Interviewer: The target is thiamine diphosphokinase from Bacillaceae, or possibly one domain of it: MKPVIIAGGSPELSKAHLIRLVESYPGAEVIGVDRGAACAAACGIRMSRALGDFDSVTHMEKLQITQFAEIVEGHPPEKNRTDLELALDSAKGDPLIVTGAGGGRLDHTLSAVFLLEAAPEQTMIEEEHYSAQLLRPGTHKLYSRGHRYVSLIPLNHSAKEVTTTGLQYPLQREALFRSRSLSISNEWAGNGVAEVSFTEGLLIFIESDDAGYGQK

The starting design is a 92-residue minibinder: HKEKEAEEVIKSFSEVMNSQAMEVLNQFDDSSKEDMKKLIKEYKEGGKKMYEEDSKILKEVGSENLEKDLKKLKKYYEKFMKTLDELEKELN

Predicted complex (target, then binder):
Amino acid sequence: MKPVIIAGGSPELSKAHLIRLVESYPGAEVIGVDRGAACAAACGIRMSRALGDFDSVTHMEKLQITQFAEIVEGHPPEKNRTDLELALDSAKGDPLIVTGAGGGRLDHTLSAVFLLEAAPEQTMIEEEHYSAQLLRPGTHKLYSRGHRYVSLIPLNHSAKEVTTTGLQYPLQREALFRSRSLSISNEWAGNGVAEVSFTEGLLIFIESDDAGYGQK
Amino acid sequence: HKEKEAEEVIKSFSEVMNSQAMEVLNQFDDSSKEDMKKLIKEYKEGGKKMYEEDSKILKEVGSENLEKDLKKLKKYYEKFMKTLDELEKELN
Repeated sequence: MKPVIIAGGSPELSKAHLIRLVESYPGAEVIGVDRGAACAAACGIRMSRALGDFDSVTHMEKLQITQFAEIVEGHPPEKNRTDLELALDSAKGDPLIVTGAGGGRLDHTLSAVFLLEAAPEQTMIEEEHYSAQLLRPGTHKLYSRGHRYVSLIPLNHSAKEVTTTGLQYPLQREALFRSRSLSISNEWAGNGVAEVSFTEGLLIFIESDDAGYGQK
Repeated sequence: HKEKEAEEVIKSFSEVMNSQAMEVLNQFDDSSKEDMKKLIKEYKEGGKKMYEEDSKILKEVGSENLEKDLKKLKKYYEKFMKTLDELEKELN
């Protein structure tokens, strides 16, 4: 399957980030959601679908969306599912990349991360300053998205027998607990390749920039 | 070979239609009503001419998928014209 990029309506989604993301996934299908569709159109990025109620876009932006999307699907604002959820449910891609889902509001950011549990296993969140993906029990080979810090956070109560290589502070058959901060702000140790293995639980693998990313 | 040629014609046409529509959209608020009406008319005429030429090219290429190829070309042309028609309505 080819890559699919879902561009969400977060005000934190920048044109520069979206352009770089599309360039990183040659041949990707692009789906725009709400203002994410406006962002993609403004970049000259063709979309297979644009979804949303579009109540926050201007008339000119709506014309841009219509020009650049093969299919435009309007939905009323009082649906019991978010437009991001609708896009995730219908998208078929590998990898499945979500951007523009976080920032601006904490509830939207948390909702996007928690959706990873119900999303296809190949789903990743890639934002300008962080990325997130869900790991299930097993062995995972992971490649840097260019962010400095690496965190492993249990989605459930705990994760067991966590072993890592390629990180600055390796773990050797450790238990990680959601209520504790072990393995927050780890770093890549070498050439941007890590391996994570564990036997029980669900782990969110997060890369992130420093909080002062405008500072050196 | 023939299928690849037809695909390249359709892709190029789509890219030009999108680029030209964006040029009009980006200028819409920066110009007088009269200048914009003139610009839209010129872009419509250019788009129609290119559509007719590229339709002819697809027929000359003559791939096995000609009917499908012409339908795709027409779809991109009609989307371009619809965008310009909507902008023109804003000026009246």

Where do they meet?

Designer: Binder helices 1 and 3 lie against a mostly helical patch, where the target offers nonpolar Met60, Leu63 and Phe68 among polar His59, Gln64, Gln67 and Glu70. These structures and binding effects are all model predictions, so experiments might disagree.

Interviewer: Take Lys11Glu, in binder helix 1, where the lysine has no steady partner on the target. Is binding up, down or flat?

Designer: Up, by prediction. Glu11 forms a salt bridge with target Arg46, so the gain probably comes from replacing a like charge with an opposite one. This candidate becomes the reference, the best design so far and the base for further mutations.

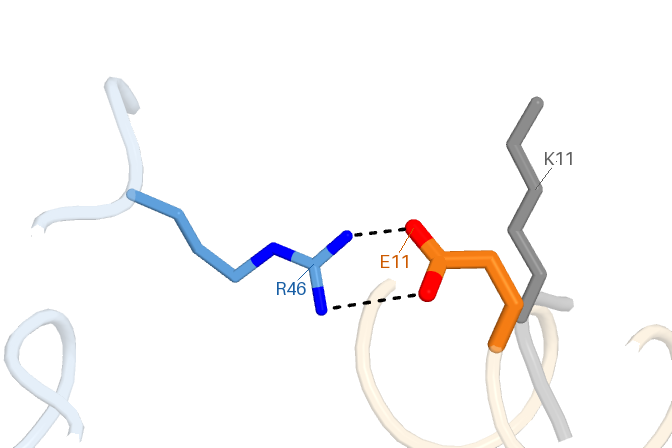
Lys11Glu is shown beside target Arg46, with the old side chain gray, the new one orange and the target blue. Each close-up shows one of several predicted models, with close polar atoms joined by dashes; the text goes by what most predictions agree on, which may be fewer bonds.

Interviewer: Binder Leu25, also in helix 1, rests against target Leu63 and Gln64. Should I expect Leu25Phe to boost binding?

Designer: Yes, a large boost is predicted. Phe25 keeps both contacts and also reaches target Met60, likely because its ring covers more of the nonpolar surface. The mutation joins the reference.

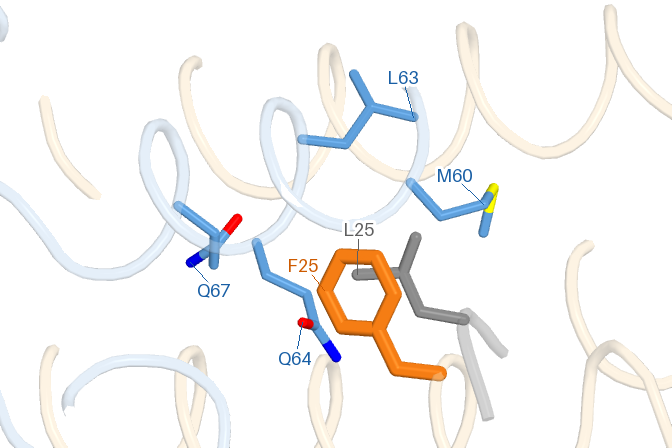
Leu25Phe is shown with target Met60, Leu63, Gln64 and Gln67.

Interviewer: Binder Glu11 pairs with target Arg46, Met22 touches target Phe68, and Thr83 in helix 3 hydrogen-bonds to target Gln67. How would you describe the combined impact of Glu11Lys, Met22Lys and Thr83Val?

Designer: Negative, the predictions suggest, so the reference stays. The salt bridge disappears, Lys22 lies against target Gly44, and Val83 touches target Thr66 and Gln67 without the hydrogen bond. Binder Phe25 and Lys79 pick up target Phe68 and Thr66, respectively. Undoing the charge pair plausibly contributes, but this candidate cannot separate the three effects.

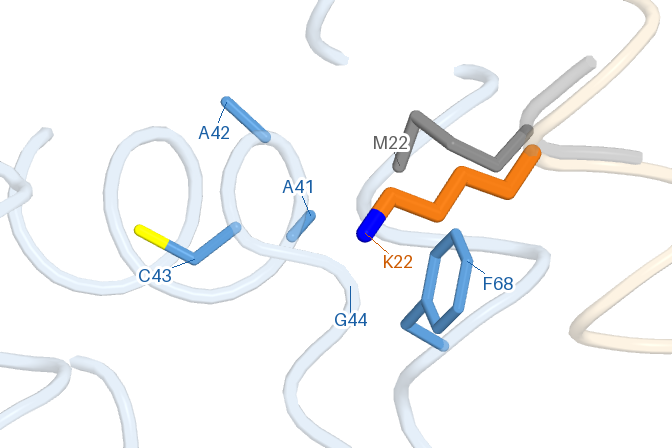
Met22Lys is shown with target Cys43, Gly44, Phe68 and nearby residues.

Interviewer: Along binder helix 1, Glu11, Ala21 and Phe28 contact target Arg46, Gln67 and Met60, respectively. How would Glu11Asp, Ala21Pro and Phe28Tyr together change the interaction?

Designer: They are predicted to weaken it greatly, and none is kept. The binder cannot be placed reliably, so there are no new contacts to interpret. Proline is a suspect because it lacks the backbone hydrogen that a helix needs for bonding, though the other mutations may matter too.

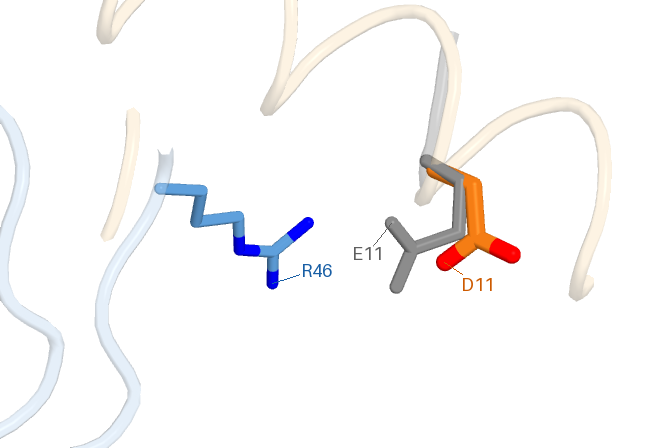
Glu11Asp is overlaid on the reference pose beside target Arg46.

Interviewer: Binder Phe25 spans target Met60, Leu63 and Gln64. Would swapping the reference for the Phe25Ser candidate be an improvement?

Designer: No, a predicted setback, so Phe25 stays. Ser25 still touches target Met60 and Gln64, hydrogen-bonding to the latter, but loses Leu63. Binder Asn26 also bonds to target Gln64, and binder Met22 gains target Ala41 and Gln64. These additions apparently cannot replace the nonpolar surface that the ring buries.

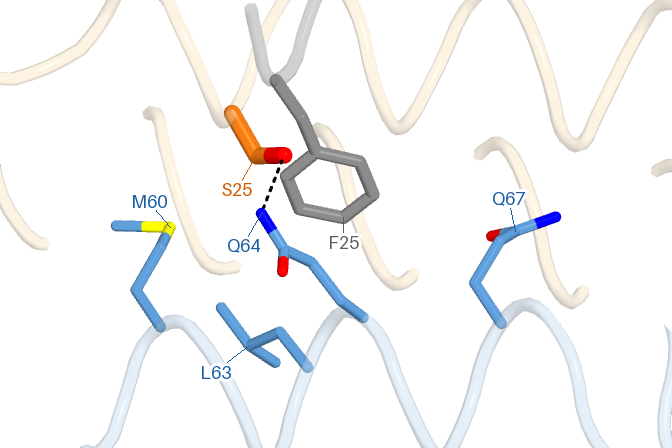
Phe25Ser is shown with target Met60, Leu63, Gln64 and Gln67.

Interviewer: In binder helix 1, Glu15 and Gln20 have no lasting target contacts, while Met22 touches target Phe68. Is a candidate with Glu15Asp, Gln20Tyr and Met22Phe a better binder than the reference?

Designer: Yes, it is predicted to be better, and all three mutations enter the reference. Phe22 touches target Cys43 and Gly44 as well as Phe68. Asp15 forms a salt bridge with target Arg46 as Glu11 loses its own, and binder Lys79 gains a hydrogen bond to the backbone of target Gln67. Tyr20 finds no partner. Broader packing and the relocated charge pair are plausible causes, but neither is isolated.

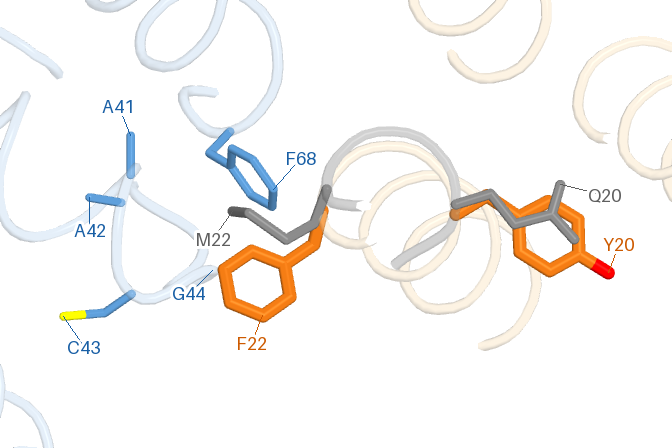
Met22Phe and Gln20Tyr are shown with target Cys43, Gly44, Phe68 and nearby residues.

Interviewer: Tyr76, in binder helix 3, lies against target Glu70 and hydrogen-bonds to it. Up, down or flat for Tyr76His?

Designer: Flat, as computed, so Tyr76 stays. His76 has no steady contact with the target, which suggests that the tyrosine's interaction adds little, perhaps because water competes for the glutamate.

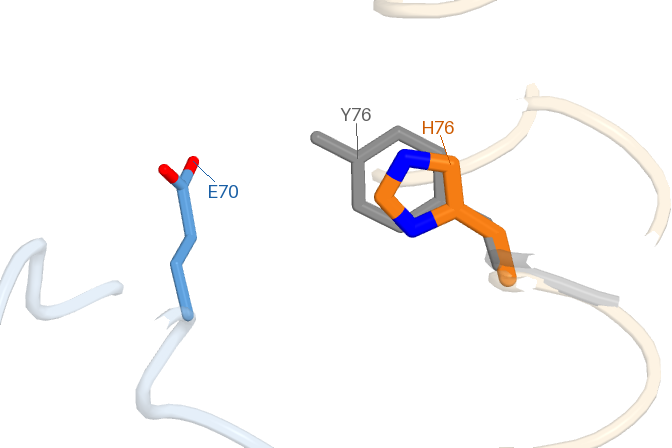
Tyr76His is shown with target Glu70.

Interviewer: Lys41, in binder helix 2, has no regular target partner. Should I expect a boost from Lys41Glu?

Designer: No, expect essentially no change in binding. Glu41 is also away from the target, so the reversed charge probably has nothing there to act on. The reference keeps its lysine.

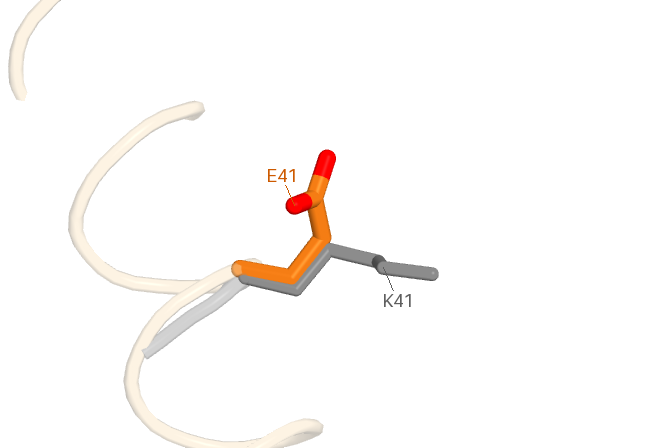
Lys41Glu is shown with no target residue close enough to draw.

Interviewer: Binder Thr83 touches target Gln67 and hydrogen-bonds to it. What is the impact of Thr83Val alone?

Designer: Negligible, by prediction, and it is not adopted. Val83 only grazes target Leu63, Thr66 and Gln67, while binder Lys79 gains contact with target Thr66. Valine is about threonine's size but has no hydroxyl, so that hydrogen bond looks dispensable.

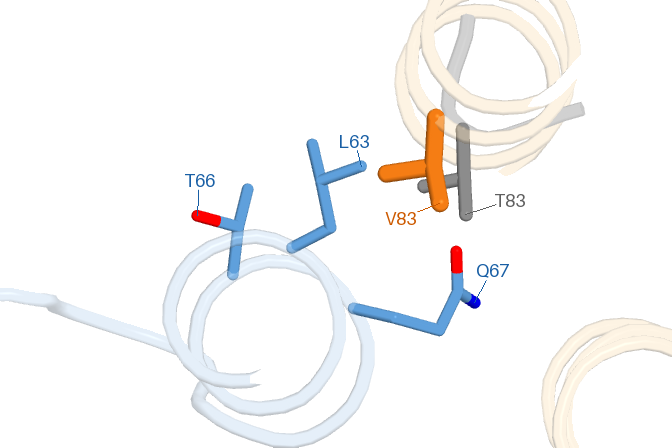
Thr83Val is shown with target Leu63, Thr66 and Gln67.

Interviewer: In binder helix 1, Ser14 brushes target Arg46, Asn18 bonds to target Gln67 and touches Phe68, and Phe22 covers target Cys43, Gly44 and Phe68. How would Ser14Leu, Asn18Phe and Phe22Pro change the interaction?

Designer: They would weaken it sharply, according to the predictions, so the reference holds. No trustworthy bound arrangement emerges. Proline may distort the helix, and replacing Asn18 removes a hydrogen-bonding side chain, but this candidate cannot apportion the loss.

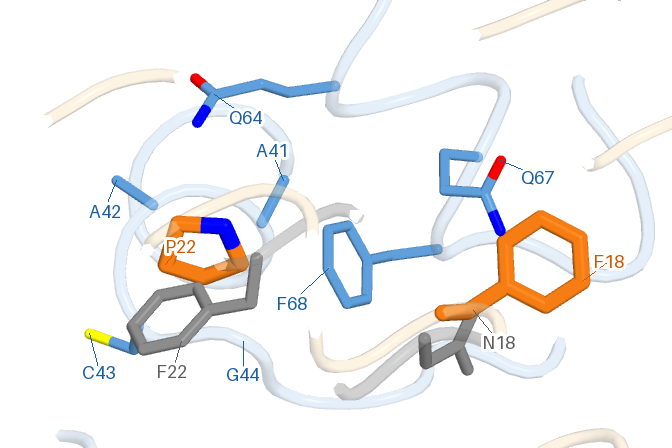
Phe22Pro and Asn18Phe are overlaid on the reference pose near target Cys43, Gly44, Gln67 and Phe68.

Interviewer: Binder Tyr43 in helix 2 and Lys75 in helix 3 lack steady target contacts in the reference, while Thr83 bonds to target Gln67. Would switching to Tyr43Lys, Lys75Tyr and Thr83Val improve the design?

Designer: No, it is a lateral move in predicted binding, and none is carried forward. Lys43 stays out of contact, Tyr75 hydrogen-bonds to the backbone of target Glu70, and Val83 rests against target Gln67. Binder Lys79 again reaches target Thr66. The effects may each be small, or they may cancel.

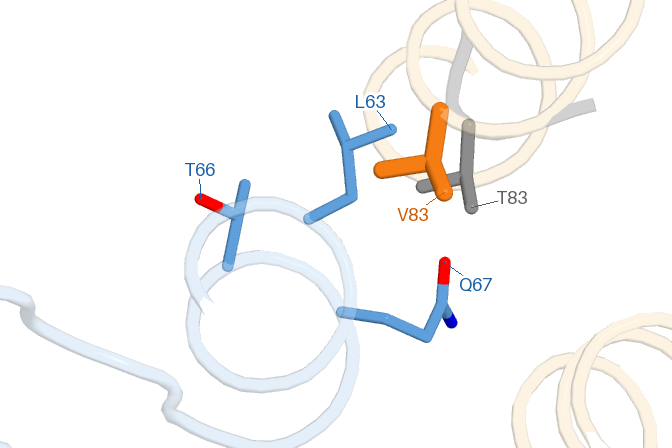
Thr83Val is shown in this candidate beside target Leu63, Thr66 and Gln67.

Interviewer: Glu86, in binder helix 3, leans on target Leu63. Is the Glu86Ile version a better binder?

Designer: No, the two are predicted to be on par, so Glu86 remains. Ile86 touches the same leucine, as binder Thr83 now does. Glutamate's carbon stem may already supply what packing is useful here.

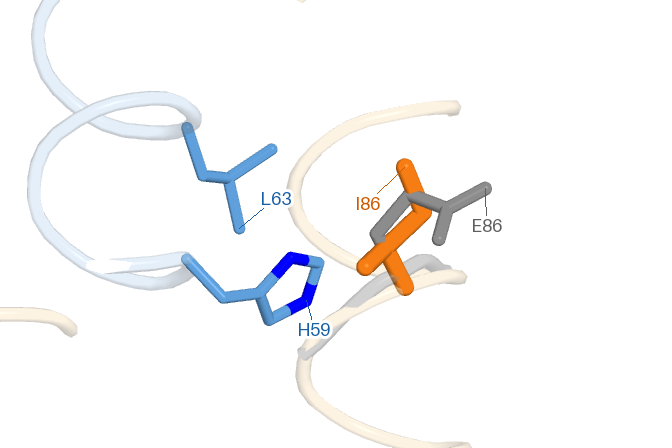
Glu86Ile is shown with target His59 and Leu63.

Interviewer: Binder Asp15 pairs with target Arg46. In helix 3, Lys79 hydrogen-bonds to the backbone of target Gln67 and Ala69, and Glu90 to target His59. Up, down or flat for Asp15His, Lys79Tyr and Glu90Asn together?

Designer: Far down, by prediction, leaving the reference unchanged. The binder's placement is too uncertain for contacts to explain why. Disturbing three charged anchors at once could be responsible, but no single mutation can be blamed.

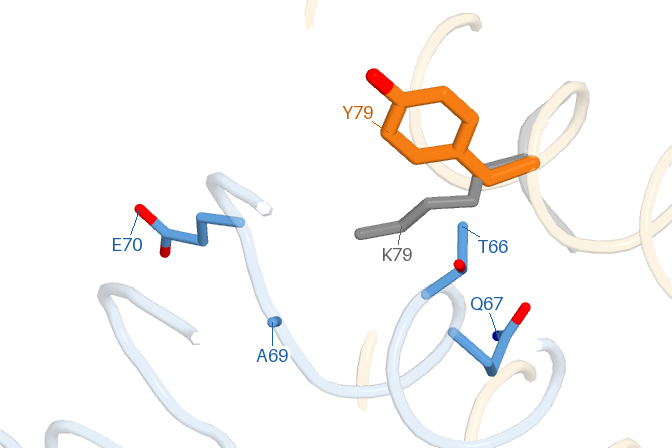
Lys79Tyr is overlaid on the reference pose near target Thr66, Gln67, Ala69 and Glu70.

Interviewer: Binder Glu11 now only skims target Arg46, Phe22 sits against target Cys43, Gly44 and Phe68, and Lys79 bonds to the target backbone. Should I expect a boost from Glu11Lys, Phe22Pro and Lys79Arg?

Designer: No, expect a steep decline, and none is retained. There is no dependable model of this complex. Proline is again a plausible cause, although a positive charge near target Arg46 or the bulkier binder Arg79 could contribute.

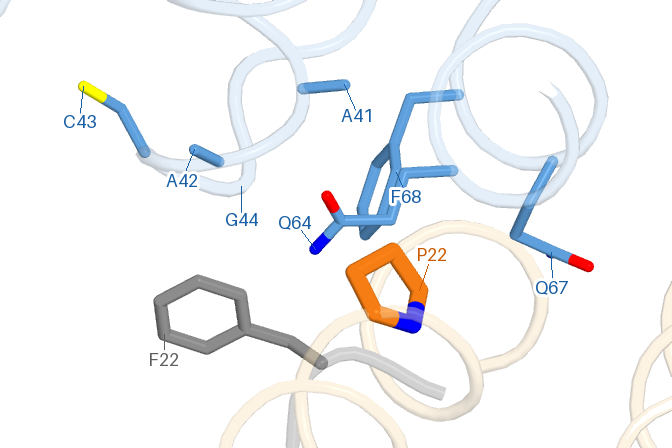
Phe22Pro from this candidate is overlaid on the reference pose near target Cys43, Gly44 and Phe68.

Interviewer: Starting from that same ring against target Cys43, Gly44 and Phe68, how would you describe the impact of Phe22Pro alone?

Designer: Strongly negative in the predictions, so Phe22 stays. Again the binder has no reliable position. Proline probably both removes the ring's packing and disrupts helix 1. It is enough by itself for a large loss, so the earlier combinations containing Phe22Pro say little about their other mutations.

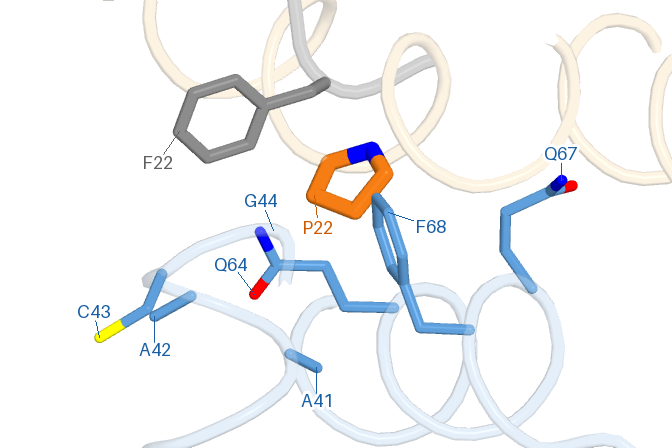
Phe22Pro alone is overlaid on the reference pose near target Cys43, Gly44 and Phe68.

Interviewer: Binder Glu86 touches target Leu63. How would Glu86Asp change the interaction?

Designer: It is expected to leave it much the same, and the reference stands. The shorter Asp86 still reaches that leucine. Taken with the isoleucine result, this suggests a tolerant position.

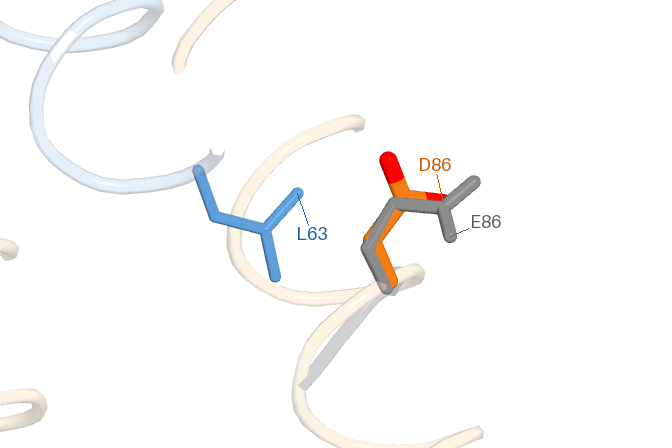
Glu86Asp is shown with target Leu63.

Interviewer: Which design is best overall?

Designer: The one carrying Lys11Glu, Glu15Asp, Gln20Tyr, Met22Phe and Leu25Phe. Its predicted binding is far better than the starting design's, and its interface is modelled with confidence.

Its sequence is: HKEKEAEEVIESFSDVMNSYAFEVFNQFDDSSKEDMKKLIKEYKEGGKKMYEEDSKILKEVGSENLEKDLKKLKKYYEKFMKTLDELEKELN

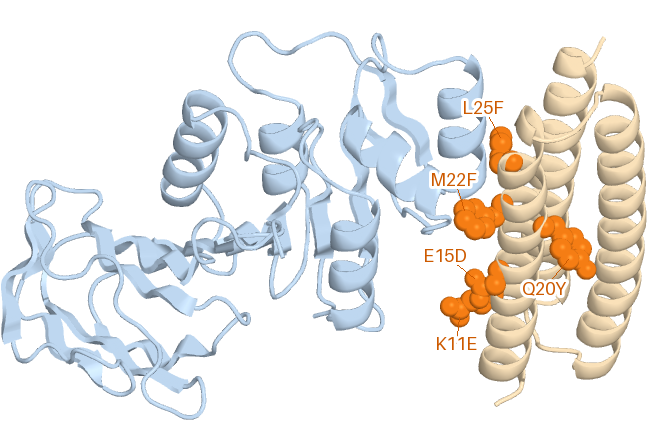
The final complex is shown with the target pale blue, the binder pale orange and the side chains that differ from the start as orange spheres.

Interviewer: What does this target want from a binder?

Designer: The predictions favor large nonpolar side chains on an intact helix 1. The clearest case is binder Phe25 against target Met60, Leu63 and Gln64. Binder Phe22 also appears to suit target Cys43, Gly44 and Phe68, though its benefit is not isolated. An acidic residue near target Arg46 is favored too, and binder position 11 or 15 can supply the salt bridge.

In helix 3, binder Lys79 and Glu90 provide hydrogen bonds that are prudent to keep, although their individual worth is unresolved. Positions 76, 83 and 86 tolerate the replacements tried, without gain. Avoid a small polar residue at 25, stripping several charged contacts at once, and proline within helix 1.